A nanobody against a TfoX N-terminal domain-containing protein

The surface covered by this nanobody, on a TfoX N-terminal domain-containing protein from Actinomycetospora, consisted mainly of strands and loops, with methionines and aromatic rings lying among charged side chains. All structures and outcomes described here were predicted computationally, and none has been tested by experiment.

Target sequence: MGAEESFEALATEQLAVPGVTRRSMFGRDTLLVDGHPYAFRDGERVTLKHPAAGELVAAGRGVVPVMGSRAMRGWVAVPLGSSSLSGLAELAAAARGHLAS

Starting nanobody: QVQLQESGGGLVQAGGSLRLSCAASGSTSYIFKMGWYRQAPGKQRELLASIRSSGRINYADSVKDRFTISRDNAKNTVYLQINSLKPEDTAVYYCNSRVVEEPFEEYAYWGQGTQVTVSS

Numbering runs sequentially along each chain rather than by an antibody scheme, and residues belong to the binder unless assigned to the target. At the start, Phe104 in CDR3 nestled among target Met25, Phe26, Arg28, Pro37, Phe40, Met72 and Trp75. Tyr30 in CDR1 lay against target Arg23, Met25 and Phe26, while Arg52 and Arg56 in CDR2 engaged target Asp34. Each variant was made from and compared with the reference, meaning the best design up to that point.

Ser29Thr, Ser54Gly and Glu106Leu together gave a predicted loss. The two serines had only grazed the target, but Glu106 in CDR3 had formed a hydrogen bond with target His36 and a salt bridge with target Lys49. Leucine could supply neither, which was the likeliest cause.

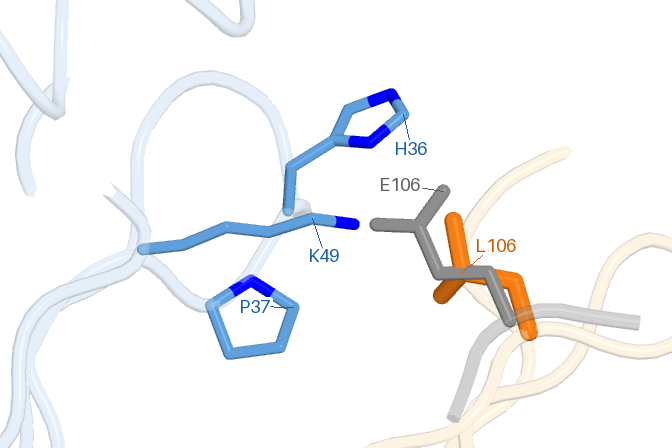
Glu106Leu beside target His36 and Lys49, with the old side chain gray, the new one orange and target residues blue. The close-ups each come from a single predicted structure, whose polar contacts are dashed; the text counts only contacts that most of the models share.

The CDR3 mutations Val100Phe, Glu101Tyr and Glu102Ile also led to a predicted loss. Phe100 exchanged target Met25 for His36, Ile102 added target Met67, and position 101 stayed peripheral. However, Arg52 lost its hydrogen bond to target His36 and Glu106 its salt bridge, suggesting that the added bulk disturbed polar contacts.

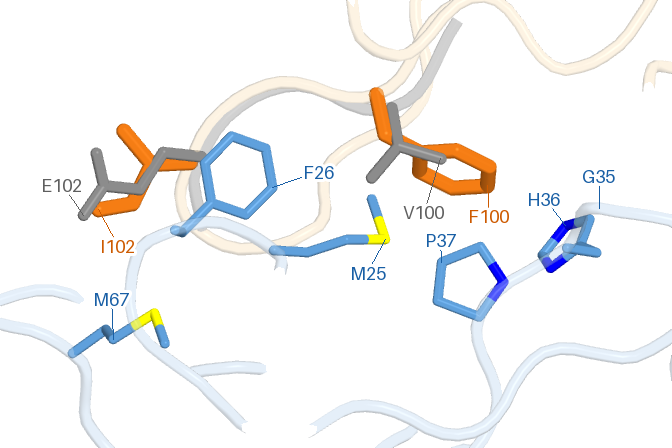
Val100Phe and Glu102Ile with target Met25, Phe26, His36, Pro37 and Met67.

Combining Arg52Asn, Ser53Leu, Pro103Arg and Phe104Val produced a large predicted loss. The nanobody could no longer be placed reliably, so its new contacts were unknown. Valine would fill less of the hydrophobic site around position 104, and asparagine lacks arginine's reach toward target Asp34, but these effects could not be separated.

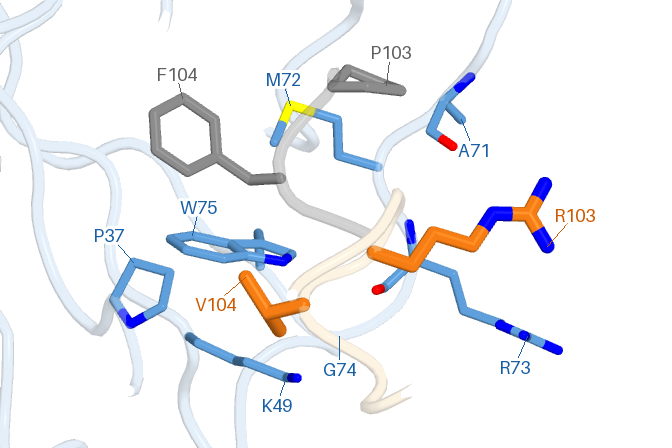
Phe104Val and Pro103Arg overlaid on the reference pose, near target Pro37, Met72 and Trp75.

Phe32Trp, Glu101Ser and Pro103Gly brought a predicted gain, and this variant became the reference. Trp32 in CDR1 kept contact with target His36 but not Gly35, and Ser101 remained marginal. Gly103 traded proline's packing against target Met67 for a backbone hydrogen bond to target Arg70, which Glu105 now also touched. In CDR2, Ser54 settled against target Asp34 and Arg56 bonded to the backbone of target Ala100, although Arg52 released target His36. A more flexible CDR3 may have helped, but no mutation was tested alone.

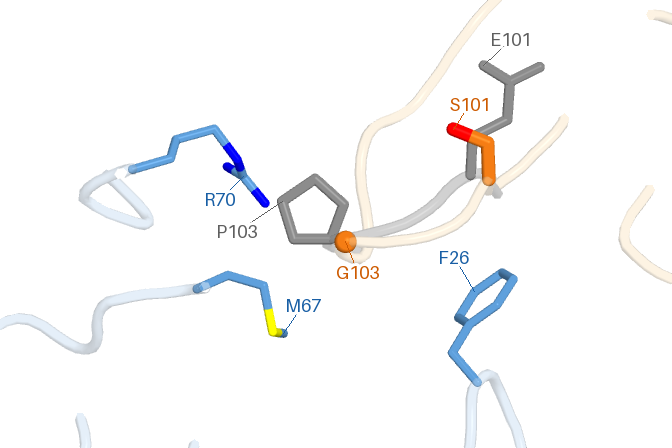
Pro103Gly and Glu101Ser with target Phe26, Met67 and Arg70.

With Tyr30Met, Arg56Pro, Val100Ile and Ser101Tyr, the result was a predicted loss. Met30 gave up the ring's packing against target Arg23 and Met25, and Pro56 touched target Asp34 without pairing with its charge. These changes probably outweighed the new contact between Ile100 and target His36.

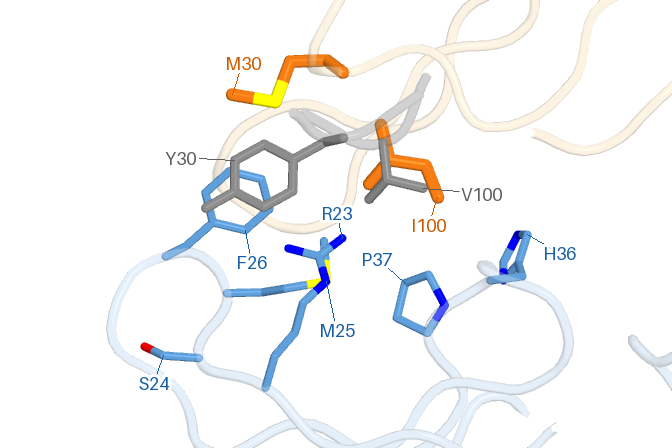
Val100Ile and Tyr30Met with target Arg23, Met25, His36 and Pro37.

The variant carrying Tyr30Gly, Arg52Lys, Arg56Lys and Glu106Ile showed a large predicted loss. Gly30 made no lasting contact, and Ile106 could not hydrogen-bond to target His36. Lys56 preserved the salt bridge to target Asp34, but the lysines lacked the arginines' bonds to the backbone of target Leu99 and Ala100. Conserving charge need not conserve the hydrogen bonds of a guanidinium group.

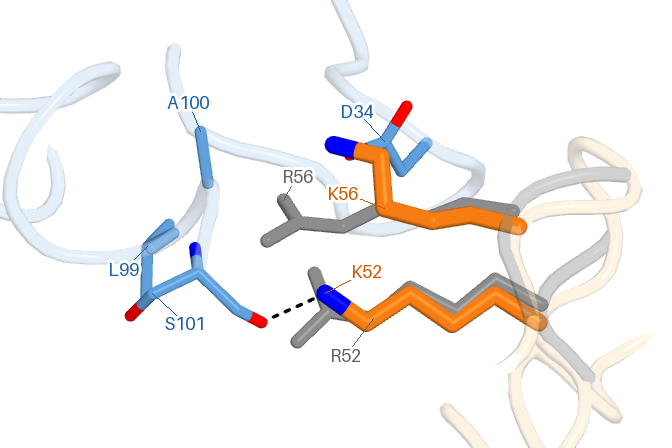
Arg52Lys and Arg56Lys with target Asp34, Leu99 and Ala100.

Trp32Tyr, Ser53Asn, Glu102Phe and Phe104Asn resulted in a large predicted loss, and no dependable binding arrangement emerged. Putting a small polar amide in place of the extensively packed Phe104 ring was a plausible cause, and a new phenylalanine at position 102 did not rescue the design.

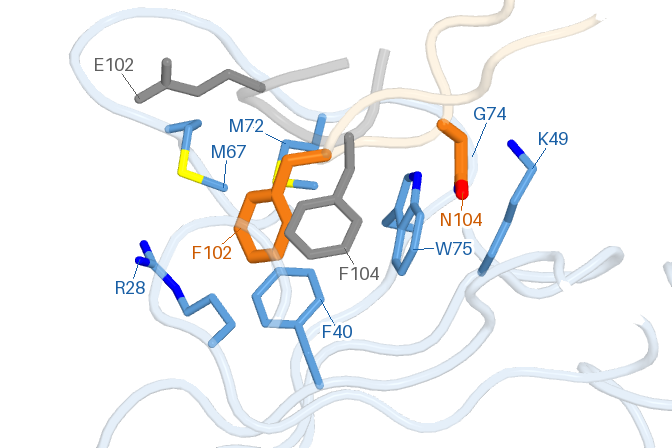
Phe104Asn and Glu102Phe superimposed on the reference pose, near target Phe40, Met67, Met72 and Trp75.

Trp32Phe, Ile57Thr, Asn58Lys and Gly103Pro left the prediction essentially unchanged, and the reference was kept. Pro103 returned to target Met67 at the expense of the bond to target Arg70, and Phe32 regained target Gly35. In CDR2, Thr57 stayed off the interface and Lys58 brushed target Ser101. Either the two reversions cost little or the CDR2 mutations offset them.

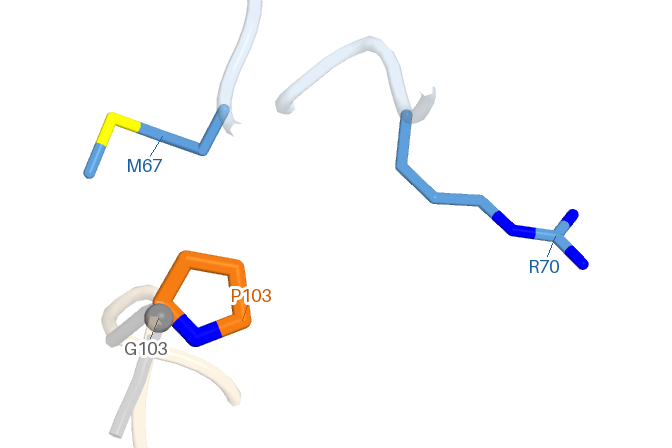
Gly103Pro with target Met67 and Arg70.

Introducing Ser54Arg, Ser101Asp and Gly103Glu caused a large predicted loss. Arg54 still touched target Asp34, and Glu103 kept the backbone bond to target Arg70 while adding a salt bridge to it. Packing lapsed between Tyr30 and target Met25 and between Glu106 and target His36, but the contacts did not readily explain so large an effect.

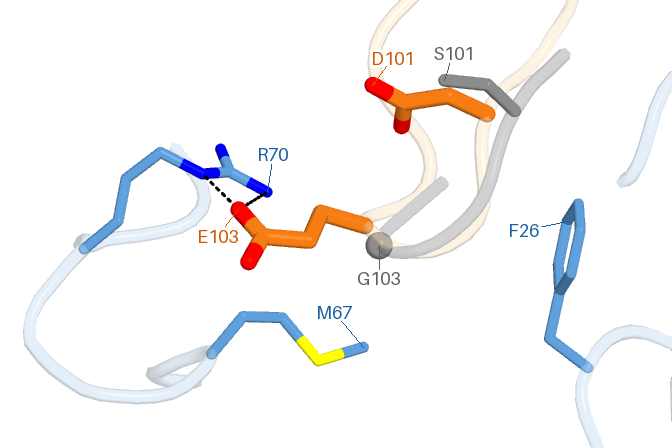
Gly103Glu and Ser101Asp with target Phe26, Met67 and Arg70.

For Trp32Ser, Ser54Ala, Arg56Glu and Phe104His, the predicted loss was again large, and the nanobody's position was uncertain. Histidine is aromatic but more polar than phenylalanine, so it may have suited the methionine-lined site poorly. The variant also removed the ring beside target His36 and reversed the charge facing target Asp34.

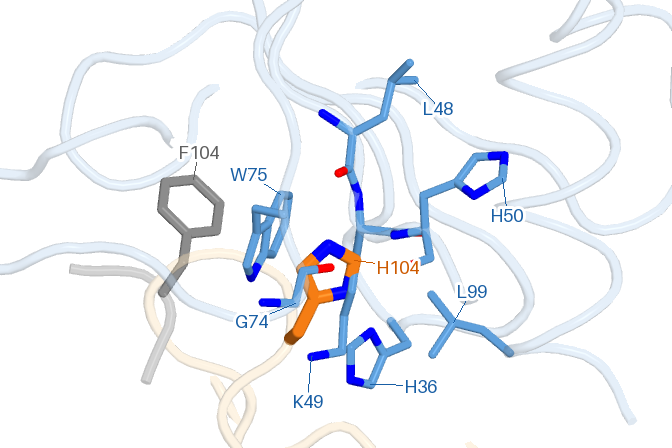
Phe104His laid onto the reference pose, near target His36, Lys49 and Trp75.

Ile57Thr, Asn58Lys, Arg98Glu and Glu102Pro yielded a predicted gain, and all four passed into the new reference. Unlike the asparagine, Lys58 hydrogen-bonded to the backbone of target Ser101. Pro102 lay against target Phe26 as glutamate had, perhaps offering a better nonpolar partner while stiffening the loop. Positions 57 and 98 made no persistent contact, so any effect there was presumably indirect. The gain could be credited only to the set.

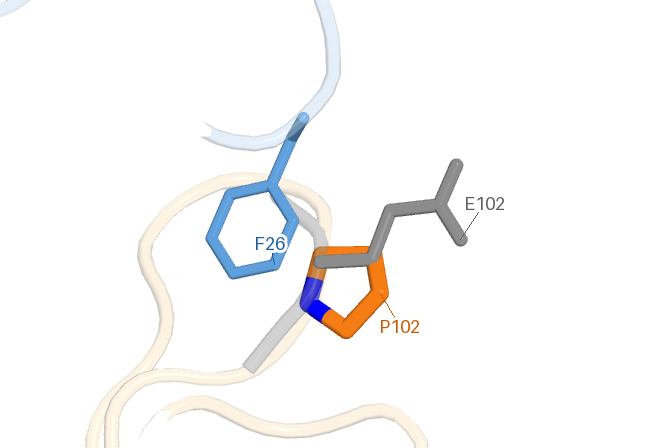
Glu102Pro beside target Phe26.

Tyr30Arg, Trp32Tyr and Glu106Met incurred a large predicted loss. In the reference, Tyr30 touched target Arg23, Met25, Leu32 and Gly35 and bonded to that glycine's backbone, whereas Arg30 met only target Phe26. Met106 replaced the polar links to target His36 and Lys49 with packing against target His36 and Pro37. A new hydrogen bond from Tyr32 to that histidine was apparently too little compensation.

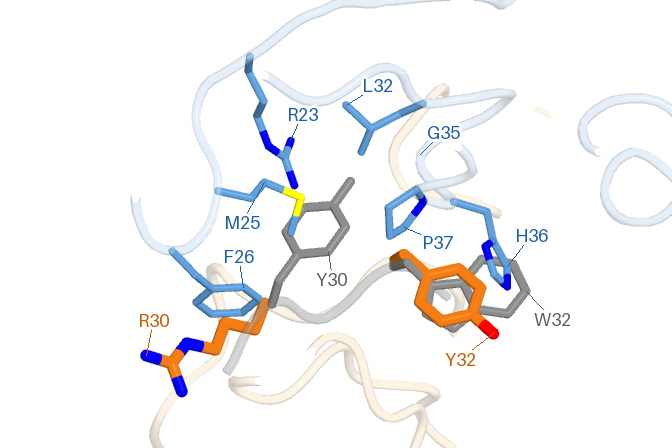
Tyr30Arg and Trp32Tyr with target Arg23, Met25, Phe26, Gly35 and His36.

Arg52Lys, Lys58His and Phe104Glu gave a large predicted loss, leaving no trustworthy model of the complex. Burying a carboxylate among rings and methionines is costly and was probably the main difficulty, though the CDR2 bonds to target Leu99 and Ser101 were also at risk.

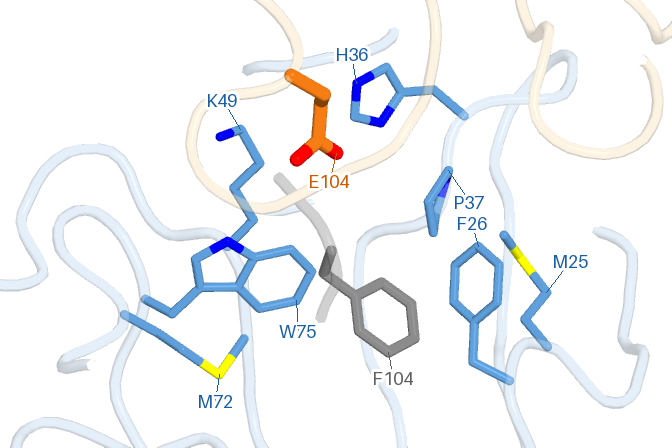
Phe104Glu overlaid on the reference pose, near target Met25, Phe26, Met72 and Trp75.

When Tyr30Phe, Arg56Glu and Glu106Ser were combined, a large predicted loss followed. Phe30 retained target Arg23 and Met25 but, lacking a hydroxyl, made no bond to target Gly35. Ser106 fell out of contact. Glu56 put a negative charge beside target Asp34, and repulsion may explain why neighbouring Arg52 and Ser54 lost hydrogen bonds too.

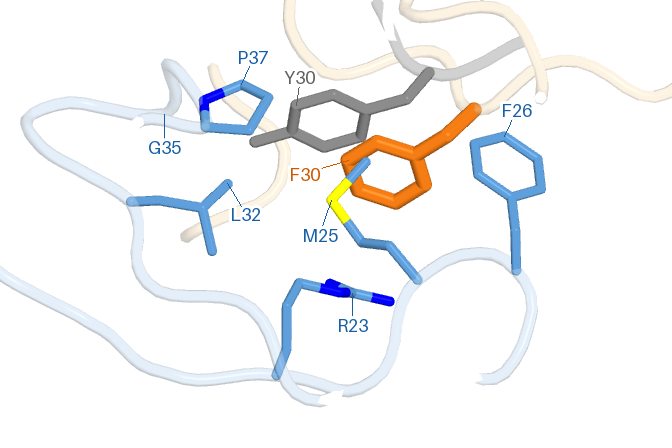
Tyr30Phe with target Arg23, Met25, Leu32 and Gly35.

Ser54His, Arg56Val, Val100Leu and Phe104Ile amounted to a large predicted loss, with the binding mode unresolved. Isoleucine is hydrophobic but branched, hinting that position 104 needed a flat ring as well. That inference was tentative, since Val56 also removed the charge that had paired with target Asp34.

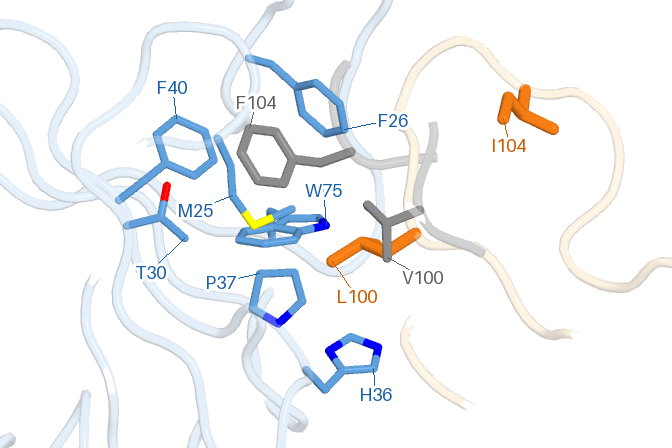
Phe104Ile and Val100Leu superimposed on the reference pose, near target Phe26, Pro37, Phe40 and Trp75.

The outcome of Ser54Lys, Gly103Trp and Glu105Gln was a large predicted loss. Trp103 lay against target Met67 and Arg70, and Gln105 bonded to the backbone of target Arg73, but the hydrogen bond and salt bridge to target Arg70 disappeared. Positions 54 and 30 also lost their bonds to the backbone of target Asp34 and Gly35. The new contacts seemed a poor exchange for this polar network.

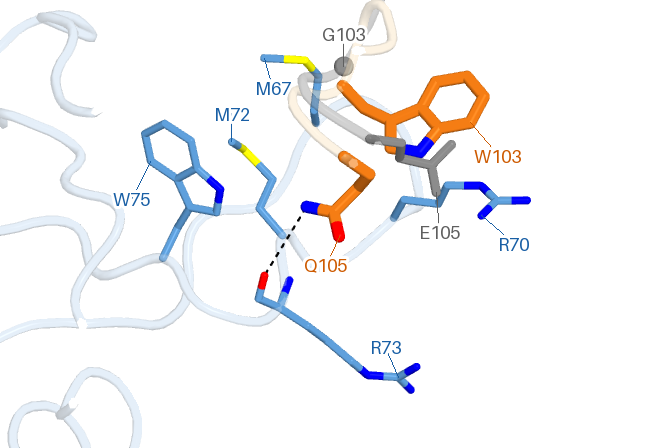
Gly103Trp and Glu105Gln with target Met67, Arg70 and Arg73.

Ser53Asp, Lys58Glu, Ser101Pro and Gly103Ala led to a large predicted loss. No reliable placement was found even with Phe104 retained, so contacts could not identify the cause. Proline and alanine may have restricted the CDR3 backbone, while the new acidic residues may have disfavored the approach of CDR2 to target Asp34.

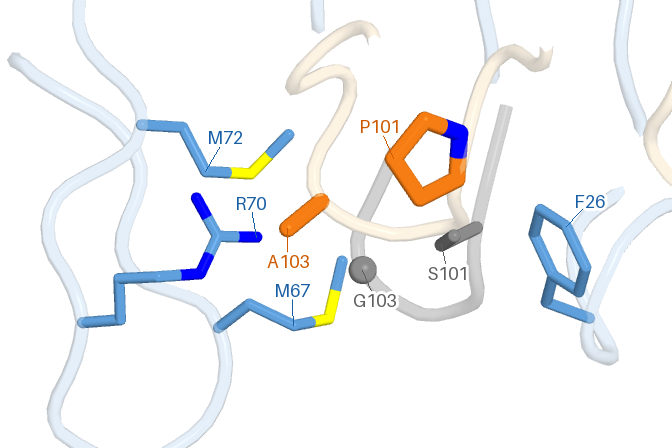
Ser101Pro and Gly103Ala laid onto the reference pose, near target Phe26, Met67 and Arg70.

The best design overall carried Phe32Trp, Ile57Thr, Asn58Lys, Arg98Glu, Glu101Ser, Glu102Pro and Pro103Gly. It represented a large predicted gain over the start, and its interface was modelled with moderate confidence.

Final nanobody: QVQLQESGGGLVQAGGSLRLSCAASGSTSYIWKMGWYRQAPGKQRELLASIRSSGRTKYADSVKDRFTISRDNAKNTVYLQINSLKPEDTAVYYCNSEVVSPGFEEYAYWGQGTQVTVSS

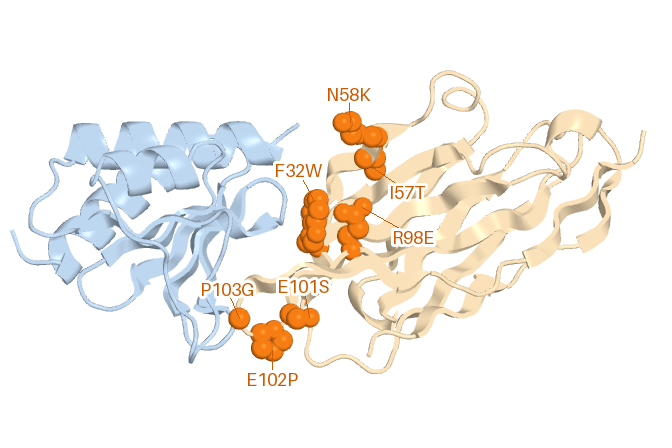
The final complex, with the target pale blue, the binder pale orange and side chains that differ from the start as orange spheres.

Although mutations were always tested in groups, the predictions favored a hydrophobic anchor surrounded by specific polar contacts. The anchor was Phe104, set among the target's rings and methionines and supported by compact Val100 and Pro102. In CDR1 they favored tyrosine at position 30, for both packing and hydrogen bonding, and tryptophan or phenylalanine at 32 against target His36. In CDR2 they favored arginines at 52 and 56 and a small serine at 54 around target Asp34, with Lys58 reaching the end of the target chain. Gly103 and Glu105 suited target Arg70, while Glu106 suited target His36 and Lys49. The predictions disfavored variants that replaced Phe104 or Tyr30, made CDR2 acidic, removed the carboxylate at 106, or enlarged the side chains at 54 and 100.